# Reading an interface one mutation at a time: a nanobody on the bacterial RNA polymerase alpha subunit

A histidine in a glycine-flanked loop is the most distinctive feature of this site: an aromatic, polar side chain that a binder can either stack against or hydrogen-bond. Around it lie a cluster of glutamates, a patch of leucines on neighbouring helices, and a tyrosine near the end of the chain. The target is the alpha subunit of bacterial DNA-directed RNA polymerase, the enzyme that copies DNA into RNA.

Target sequence: MDEEAIRIRKLLRMTVDELELSVRSHNCLMAANIKTIGDLVRRDEQEMLKFRNFGRKSLSELSKILEEKGIHFGMDVDSYLRKGDD

Starting nanobody: QVQLQESGGGLVQPGGSLRLSCAASGRTFGIVDMSWFRQAPGKEREFVAVARRIGGRTFYADSVQGRFTVSRDDAKNTVYLQMNSLKPEDTAVYYCAIIIRGSSGLHRRYWGQGTQVTVSA

This is the structural model for those sequences.
């Protein structure tokens, strides 16, 4: 596993608290049982838009944060979290 | 290996326009995101815009919303940034970036070398 994949694995295991989201957006994620960044990005944008408190503005803000970190919605999170690669 | 080549930078007056291009070549199968970042002297590199492959969605930094348009031509593996109403604050080296999903399911980001944009009277 290369350095970028290790960095992404670590990132995906962090809680969504590491994102600087509004209280409303954070609470929406908690209510949807989205606790880690991995839980978040395994969903695609269409799924996210179904949450009551997430509109297109919130999705845009989150997509910018994720892209800055080199991740995005719709990722194959399980490929990163596979124990056997360690 | 992947190679990214930016073009279209230059010197332009405030209020002017430029169109940046970035062509990806080499092992480009599986491109997911094509994006633009910029770095002004003495500042950290910042996000500008991204064009998502799936769904065709685009996202922009607040500072460029409504003035810049990102687009992609997947047949040419090329991303564009149309920059209108340019301001001196837009002066920076502009970098393209792509994210490629490999056969393992793991993603890799690749960066271009950058192209200078200078907005000055």
């Amino acid at each position: 596993m290369d350095e970028e994949a290790i960095r992404i694995r670590k990132l995906l295991r962090m809680t969504v608290d590491e994102l600087e989201l509004s209280v409303r957006s954070h609470n929406c994620l908690m209510a949807a049982n989205i606790k880690t960044i991995g839980d978040l990005v395994r969903r695609d944008e269409q799924e996210m838009l179904k949450f009551r408190n997430f509109g297109r503005k919130s999705l845009s803000e989150l997509s910018k944060i994720l892209e800055e970190k080199g991740i995005h919605f719709g990722m194959d999170v399980d490929s990163y979290l596979r124990k056997g690669d360690d | 290996q992947v190679q990214l080549q930016e073009s279209g930078g230059g010197l332009v007056q405030p209020g002017g326009s430029l169109r940046l291009s970035c062509a990806a070549s080499g092992r480009t199968f599986g491109i997911v995101d094509m994006s633009w970042f910029r770095q002004a002297p003495g500042k950290e590199r910042e996000f500008v815009a991204v064009a998502r492959r799936i769904g065709g969605r685009t996202f922009y930094a607040d500072s460029v919303q409504g003035r810049f348009t990102v687009s992609r031509d997947d047949a040419k593996n090329t991303v564009y940034l149309q920059m209108n109403s340019l301001k001196p604050e837009d002066t920076a080296v502009y970098y393209c970036a792509i994210i490629i999903r490999g056969s393992s399911g793991l993603h890799r980001r690749y960066w271009g070398q950058g192209t200078q944009v200078t907005v000055s009277a």

Numbering is sequential along each chain, not a standard antibody scheme. The histidine is target His72, the glutamates include Glu45, Glu67 and Glu68, the leucines are Leu49 and Leu59, and the tyrosine is Tyr80. The starting nanobody met them with all three CDRs and some framework residues.

No binding measurements support what follows: the structures and the outcomes alike were computed. Each mutant was compared with the reference, meaning the best design so far.

## Arginine 57 to phenylalanine

The mutation of arginine 57 to phenylalanine appeared strongly beneficial to predicted binding. In CDR2, binder Arg57 had rested on target Glu45 but lay close to the like-charged Arg56. Phe57 kept the contact with Glu45 and added Gln46, Leu49, Arg56 and Leu59. A nonpolar aromatic ring probably suited the leucines better than a charged chain did. The gain came despite the loss of a salt bridge between binder Asp62 and target Lys64. Phe57 was carried into the reference.

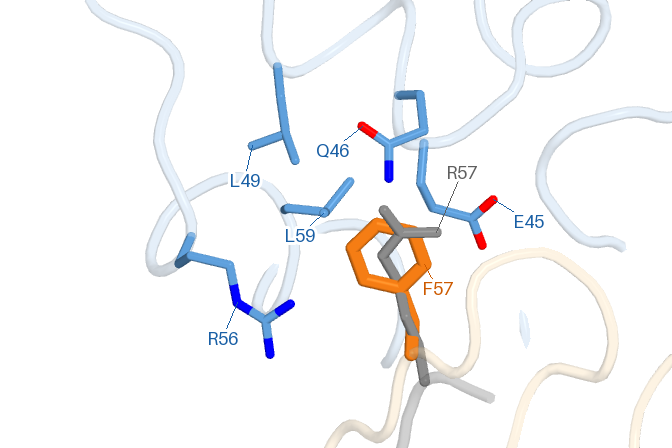
Arginine 57 to phenylalanine, with the old side chain in gray, the new one in orange and target residues Glu45, Gln46, Leu49, Arg56 and Leu59 in blue. Throughout, dashed lines are the polar contacts of just the one model drawn; the description keeps to bonds found in a majority of the models.

## Arginine 109 to isoleucine

With arginine 109 changed to isoleucine, the binder was predicted to bind the target far less readily. In the reference, the side chain of CDR3 Arg109 formed a salt bridge with target Glu67 and a hydrogen bond to that residue's backbone. The mutant could not be placed with confidence, so its new contacts are unknown. Isoleucine has no charge to offer a glutamate, which probably explains much of the loss. Arg109 stayed in the reference.

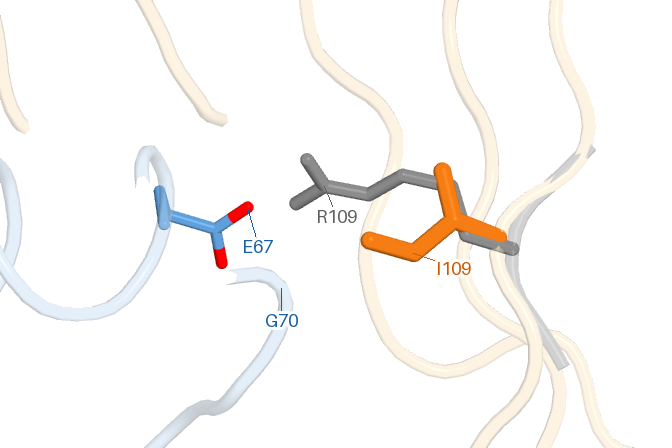
Arginine 109 to isoleucine, laid onto the earlier design's pose, with target Glu67 and Gly70.

## Arginine 109 to histidine

My read on arginine 109 to histidine: probably a loss in predicted affinity, plain but not as large as with isoleucine. His109 gave up both links to target Glu67, touching Glu4 and hydrogen-bonding to the backbone of Gly70 instead. Binder Asp33 gained contact with His72, while Phe57 lost Gln46. Histidine is usually only partly charged near neutral pH, so it was probably a weaker partner for the glutamate. The reference was unchanged.

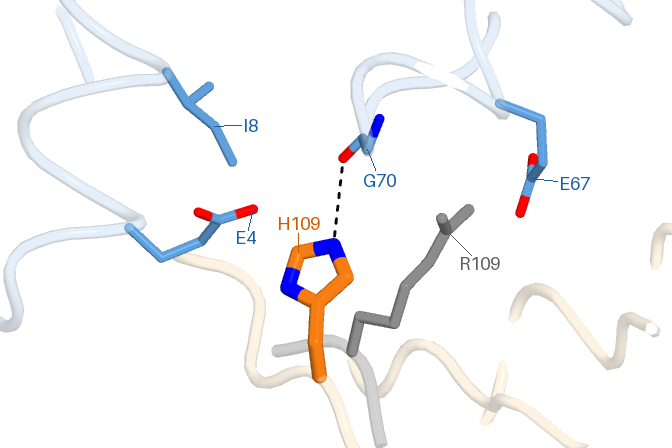
Arginine 109 to histidine, with target Glu4, Ile8, Glu67 and Gly70.

## Serine 35 to glycine, with isoleucine 99 to phenylalanine

Together, serine 35 to glycine and isoleucine 99 to phenylalanine appeared inconsequential for predicted binding. Ser35, in CDR1, had only grazed target Glu67, and Gly35 made no lasting contact. In CDR3, Ile99 had rested on His72; Phe99 covered Gly70 and Ile71 as well. Binder Phe59 also gained contact with Glu45. The wider contact brought no predicted advantage for the pair, and the contacts don't show why. Neither mutation was kept.

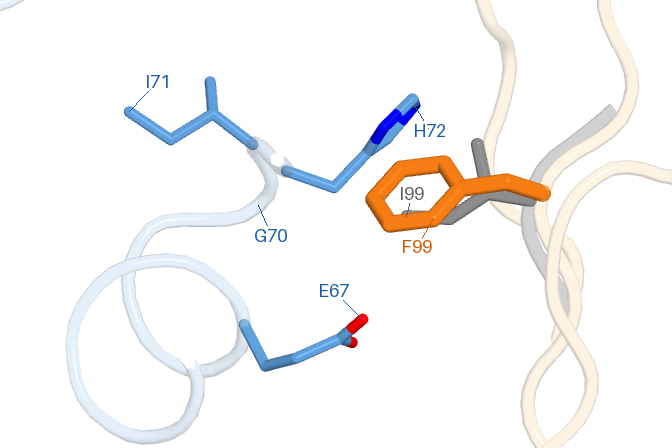
Isoleucine 99 to phenylalanine, with target Glu67, Gly70, Ile71 and His72.

## Phenylalanine 59 to leucine

Carrying phenylalanine 59 to leucine, the binder was predicted to bind the target far less readily. CDR2 Phe59 had covered target Leu59, Ser60 and Ser63. Leucine is also nonpolar, but it lacks the aromatic ring, and that loss may have mattered here. No dependable placement emerged for the mutant, so its actual contacts can't be compared. The reference kept Phe59.

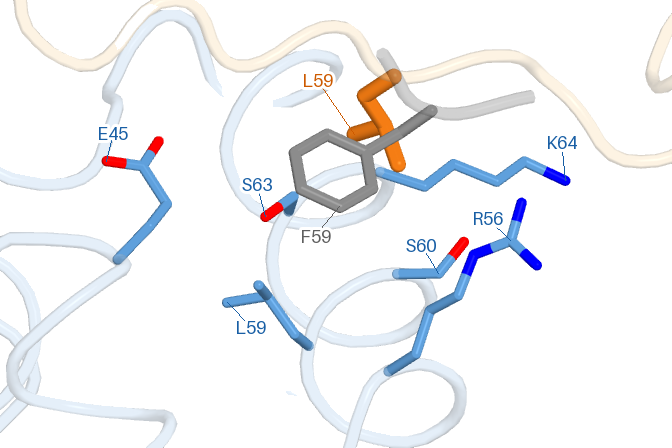
Phenylalanine 59 to leucine, with target Glu45, Arg56, Leu59, Ser60, Ser63 and Lys64.

## Phenylalanine 57 to valine, with phenylalanine 59 to leucine

My read on phenylalanine 57 to valine with phenylalanine 59 to leucine: probably a large loss in predicted affinity. The reference used Phe57 against Glu45, Gln46, Leu49, Arg56 and Leu59, and Phe59 against Leu59, Ser60 and Ser63. Both aromatic rings were removed, and the model settled on no reliable pose. Leucine 59 had already been predicted to be very costly alone, so this mutant doesn't reveal what valine 57 added. The reference stood.

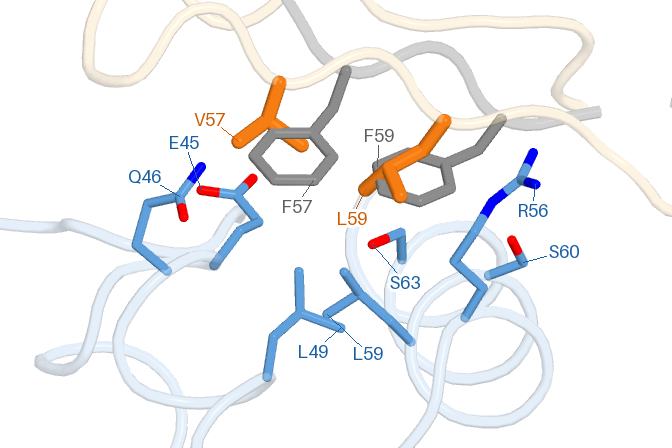
Phenylalanine 57 to valine and phenylalanine 59 to leucine, with target Glu45, Gln46, Leu49, Arg56, Leu59, Ser60 and Ser63.

## Valine 32 to leucine, with arginine 109 to glutamine

The pair valine 32 to leucine and arginine 109 to glutamine appeared severely detrimental to predicted binding. CDR1 Val32 had rested on target His72, while Arg109 held Glu67 through charge and a hydrogen bond. Glutamine is polar but uncharged, so losing the salt bridge probably contributed. The new pose was too uncertain to show what either residue did, and the two effects can't be separated. Val32 and Arg109 remained.

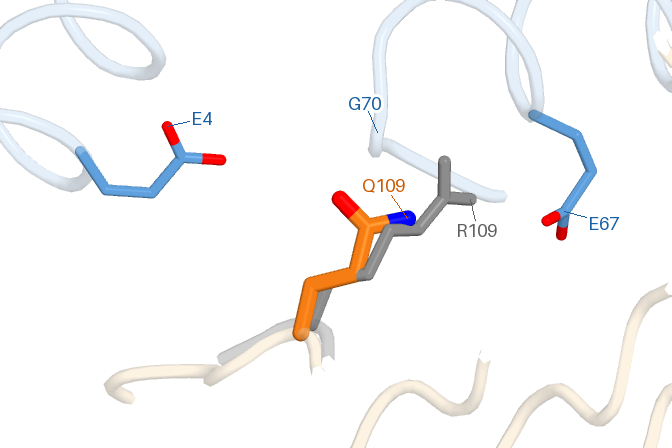
Arginine 109 to glutamine, laid onto the earlier design's pose, with target Glu4, Glu67 and Gly70.

## Phenylalanine 59 to glutamate

With phenylalanine 59 changed to glutamate, the binder was predicted to bind the target far less readily. Phe59's contacts with target Leu59 and Ser63 disappeared; Glu59 touched and hydrogen-bonded to Ser60 only. The binder also adopted a different pose, so the change went beyond one side chain. A charged group was probably a poor substitute for an aromatic ring beside a leucine. The reference was retained.

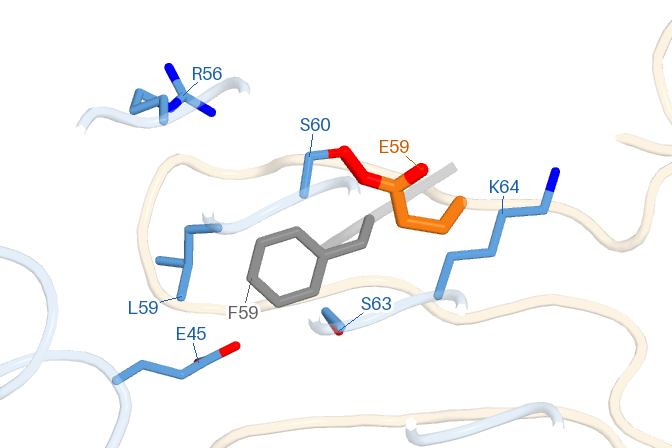
Phenylalanine 59 to glutamate, with target Glu45, Arg56, Leu59, Ser60, Ser63 and Lys64.

## Histidine 107 to phenylalanine

My read on histidine 107 to phenylalanine: probably a large loss in predicted affinity. In CDR3, His107 had touched target Ile8 and Met75, and its side chain had hydrogen-bonded to His72, Tyr80 and the backbone of Gly70. Phe107 rested on His72 and Met75 and kept the backbone hydrogen bond to Tyr80. It could not replace the side-chain hydrogen bonds, a likely reason for the loss. Binder Ser104 also lost its backbone hydrogen bond to Ser79. His107 stayed.

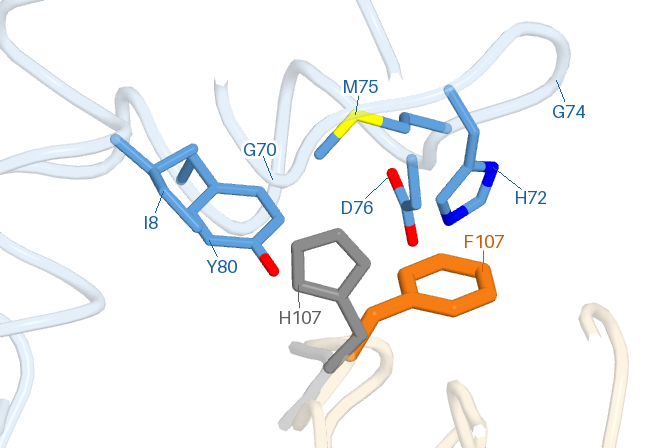
Histidine 107 to phenylalanine, with target Ile8, Gly70, His72, Gly74, Met75, Asp76 and Tyr80.

## Arginine 109 to methionine

The mutation of arginine 109 to methionine appeared severely detrimental to predicted binding. Methionine is long and flexible, but it carries no charge. Arg109's salt bridge with target Glu67 was therefore unavailable to it, which probably mattered more than its reach. The mutant's position was not predicted with confidence, leaving its contacts unresolved. Arg109 remained in the reference.

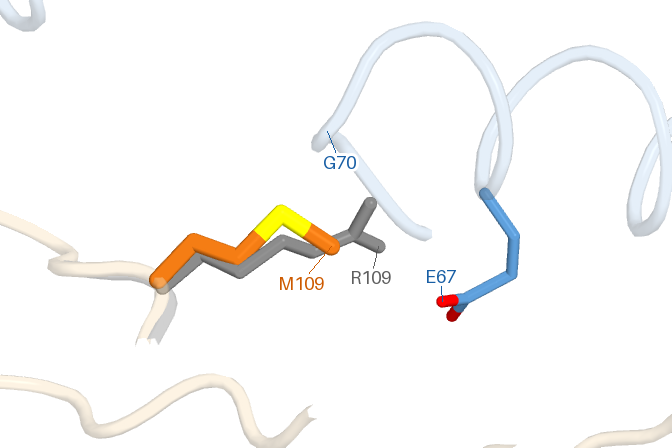
Arginine 109 to methionine, laid onto the earlier design's pose, with target Glu67 and Gly70.

## Phenylalanine 57 to glutamate

Given phenylalanine 57 to glutamate, the binder was predicted to bind the target far less readily. Phe57 had spread across Glu45, Gln46, Leu49, Arg56 and Leu59. Glutamate could in principle attract Arg56, but it would also bring a negative charge near Glu45 and give up the nonpolar surface facing the leucines. That last loss is the likelier explanation, though no trustworthy pose was available to test it. Phe57 was kept.

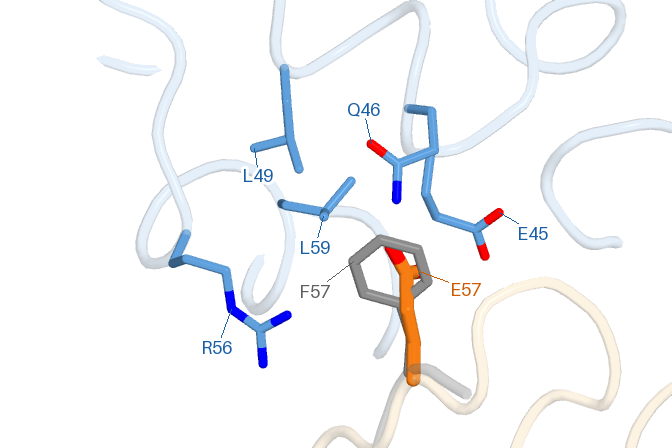
Phenylalanine 57 to glutamate, laid onto the earlier design's pose, with target Glu45, Gln46, Leu49, Arg56 and Leu59.

## Leucine 106 to phenylalanine, with arginine 109 to glycine

My read on leucine 106 to phenylalanine with arginine 109 to glycine: probably a large loss in predicted affinity. CDR3 Leu106 had rested on target Ser79 and Tyr80, and Arg109 had bound Glu67. Glycine has no side chain with which to replace the arginine's contacts, so its share may have been substantial. The effect of Phe106 was not isolated, and the pose was unclear. Both original residues stayed.

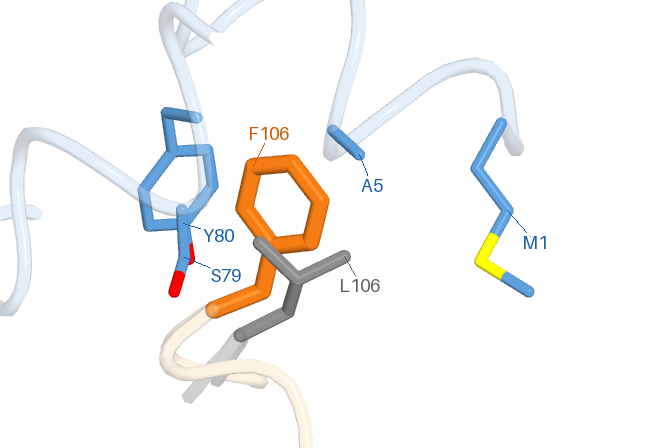
Leucine 106 to phenylalanine, laid onto the earlier design's pose, with target Met1, Ala5, Ser79 and Tyr80.

## Phenylalanine 57 to arginine, with leucine 106 to threonine

Combined, phenylalanine 57 to arginine and leucine 106 to threonine appeared severely detrimental to predicted binding. The first restored the starting residue, exchanging an aromatic surface for a positive charge near target Arg56. The second replaced a nonpolar side chain at Ser79 and Tyr80 with a smaller, more polar one. Less nonpolar contact is a plausible common cause, but the shares can't be divided, and the mutant's pose was unreliable. Phe57 and Leu106 stayed.

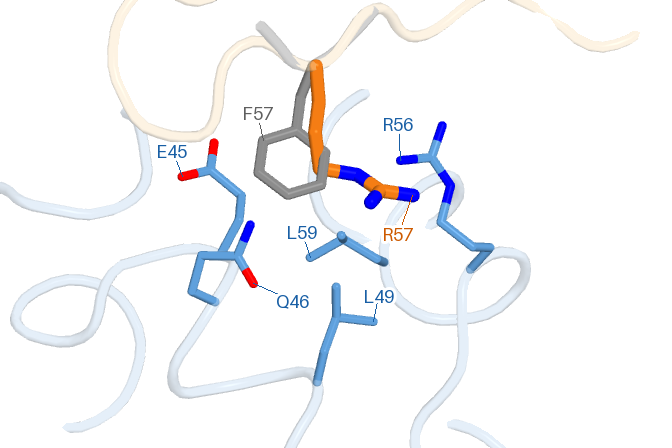
Phenylalanine 57 to arginine, laid onto the earlier design's pose, with target Glu45, Gln46, Leu49, Arg56 and Leu59.

## Aspartate 33 to asparagine

Once aspartate 33 became asparagine, the binder was predicted to bind the target more readily. CDR1 Asp33 had touched target Glu67 despite their like charges. Asn33 hydrogen-bonded to Glu67 and also rested on His72. Removing the negative charge probably eased repulsion while keeping a polar group in place. Asn33 joined Phe57 in the reference.

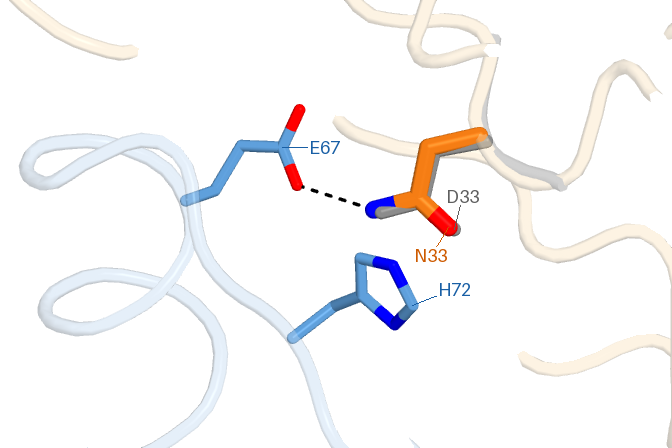
Aspartate 33 to asparagine, with target Glu67 and His72.

## Arginine 52 to isoleucine

My read on arginine 52 to isoleucine: probably no real difference in predicted affinity. CDR2 Arg52 had formed a salt bridge with target Glu45, contacted and hydrogen-bonded to His72, and hydrogen-bonded to the backbone of Phe73. Ile52 kept only a contact with Glu45. The contacts alone don't explain why losing so many polar links cost so little. Arg52 remained.

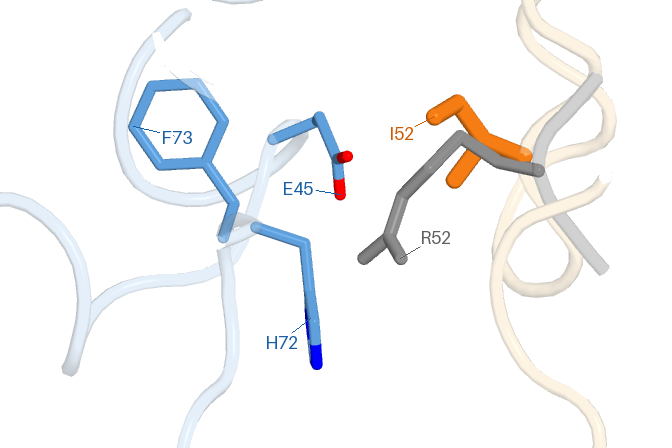
Arginine 52 to isoleucine, with target Glu45, His72 and Phe73.

## Serine 104 to glutamine, with leucine 106 to valine

Together, serine 104 to glutamine and leucine 106 to valine appeared detrimental to predicted binding. Ser104's backbone hydrogen bond to target Ser79 was lost, and Gln104 found no stable partner. Val106 only brushed Asp2 and Tyr80, perhaps because it is smaller than leucine. Ile99 gained Gly70 and Arg109 gained a hydrogen bond to the backbone of Glu68, without rescuing the pair. The mutations were not separated, and neither was kept.

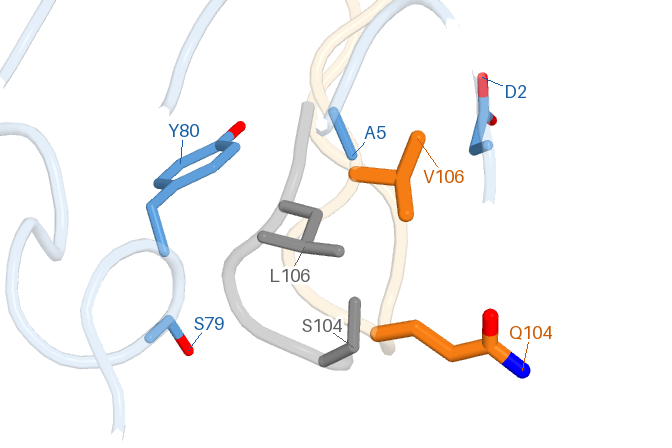
Serine 104 to glutamine and leucine 106 to valine, with target Asp2, Ala5, Ser79 and Tyr80.

## Phenylalanine 59 to alanine

With phenylalanine 59 cut back to alanine, the binder was predicted to bind the target less readily. Ala59 only skimmed Ser60 and Ser63 and no longer reached Leu59. Phe57 also lost Gln46 and Leu49. The missing aromatic bulk probably weakened this patch. Size alone is not the full account, since the larger leucine had fared worse. Phe59 stayed.

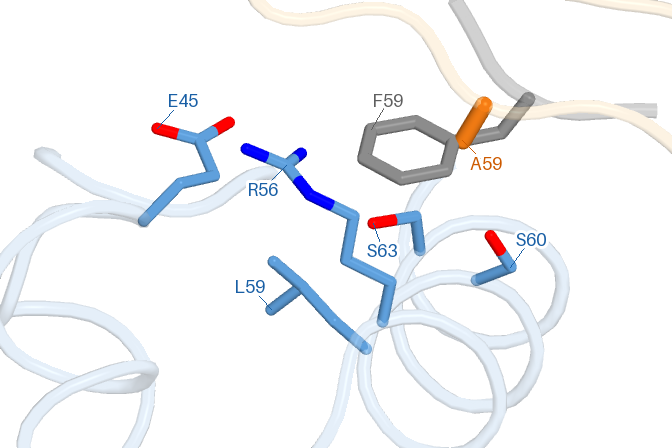
Phenylalanine 59 to alanine, with target Glu45, Arg56, Leu59, Ser60 and Ser63.

## Arginine 52 to phenylalanine

My read on arginine 52 to phenylalanine: probably a loss in predicted affinity. Phe52 touched Glu45, Ser63 and Phe73, but Arg52's polar links vanished. Asn33 also lost His72, and Phe57 lost Leu59. Since isoleucine had been tolerated without those polar links, the bulky ring's disturbance of its neighbours is a possible cause. Arg52 was retained.

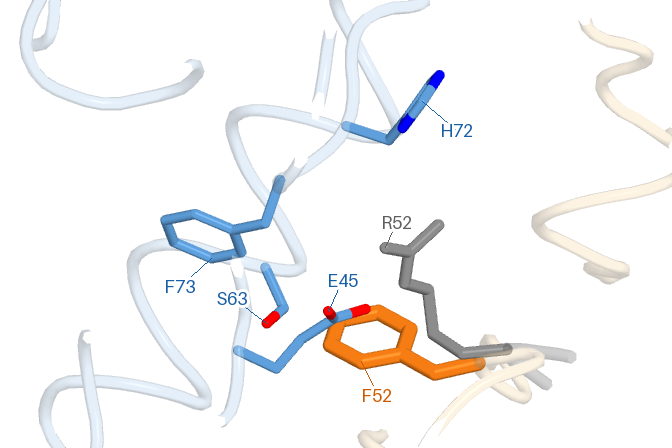
Arginine 52 to phenylalanine, with target Glu45, Ser63, His72 and Phe73.

## Arginine 52 to serine, with histidine 107 to serine

The pair arginine 52 to serine and histidine 107 to serine appeared beneficial to predicted binding. Ser52 exchanged the salt bridge with Glu45 for a hydrogen bond and gave up His72 and Phe73. In the reference, His107 had rested on His72 and Met75; Ser107 hydrogen-bonded to His72 and kept the backbone hydrogen bond to Tyr80. Ile99 gained Gly70, while Asn33 lost His72. Small polar side chains seem to have suited these positions, but the credit can't be divided. Both mutations were carried forward.

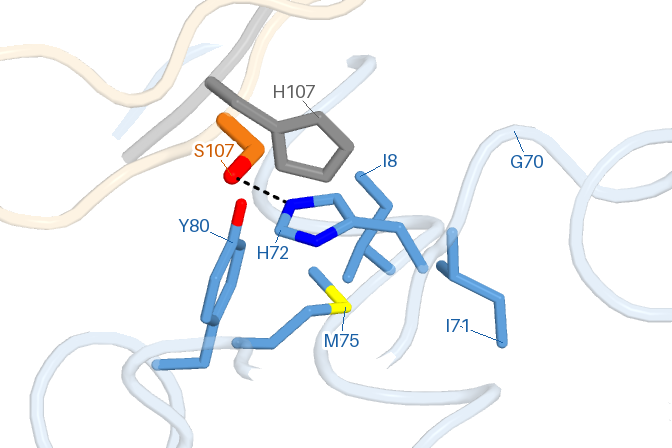
Histidine 107 to serine, with target Ile8, Gly70, Ile71, His72, Met75 and Tyr80.

## The final design

The last mutant was the best overall, with Asn33, Ser52, Phe57 and Ser107, and was predicted to bind far better than the starting nanobody.

Final nanobody: QVQLQESGGGLVQPGGSLRLSCAASGRTFGIVNMSWFRQAPGKEREFVAVASRIGGFTFYADSVQGRFTVSRDDAKNTVYLQMNSLKPEDTAVYYCAIIIRGSSGLSRRYWGQGTQVTVSA

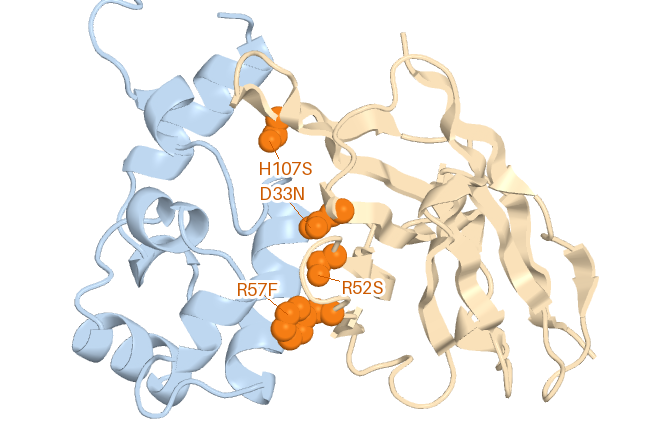
The whole final complex, with the target in pale blue, the binder in pale orange and the side chains that differ from the start as orange spheres.

## What this target wants from a binder

The predictions favor aromatic side chains at binder positions 57 and 59, where Phe57 and Phe59 cover the helical patch around target Leu49 and Leu59. Glutamate is best avoided at either position, and no tested replacement for Phe59 held up.

Beside Glu67, they favor a positive charge at position 109: every replacement of Arg109 did worse, alone or in a pair. At position 33, neutral, polar asparagine was preferred to aspartate.

Around His72, position 107 seems to want a side chain that can hydrogen-bond; phenylalanine was a poor choice, while serine did well alongside Ser52. Position 52 looks more forgiving, though phenylalanine was unfavorable. Near Ser79 and Tyr80, keeping Ser104 and Leu106 is the cautious choice, since their replacements were tested only in pairs. Overall, the predictions favor matching each patch's chemistry over simply adding bulk or contacts.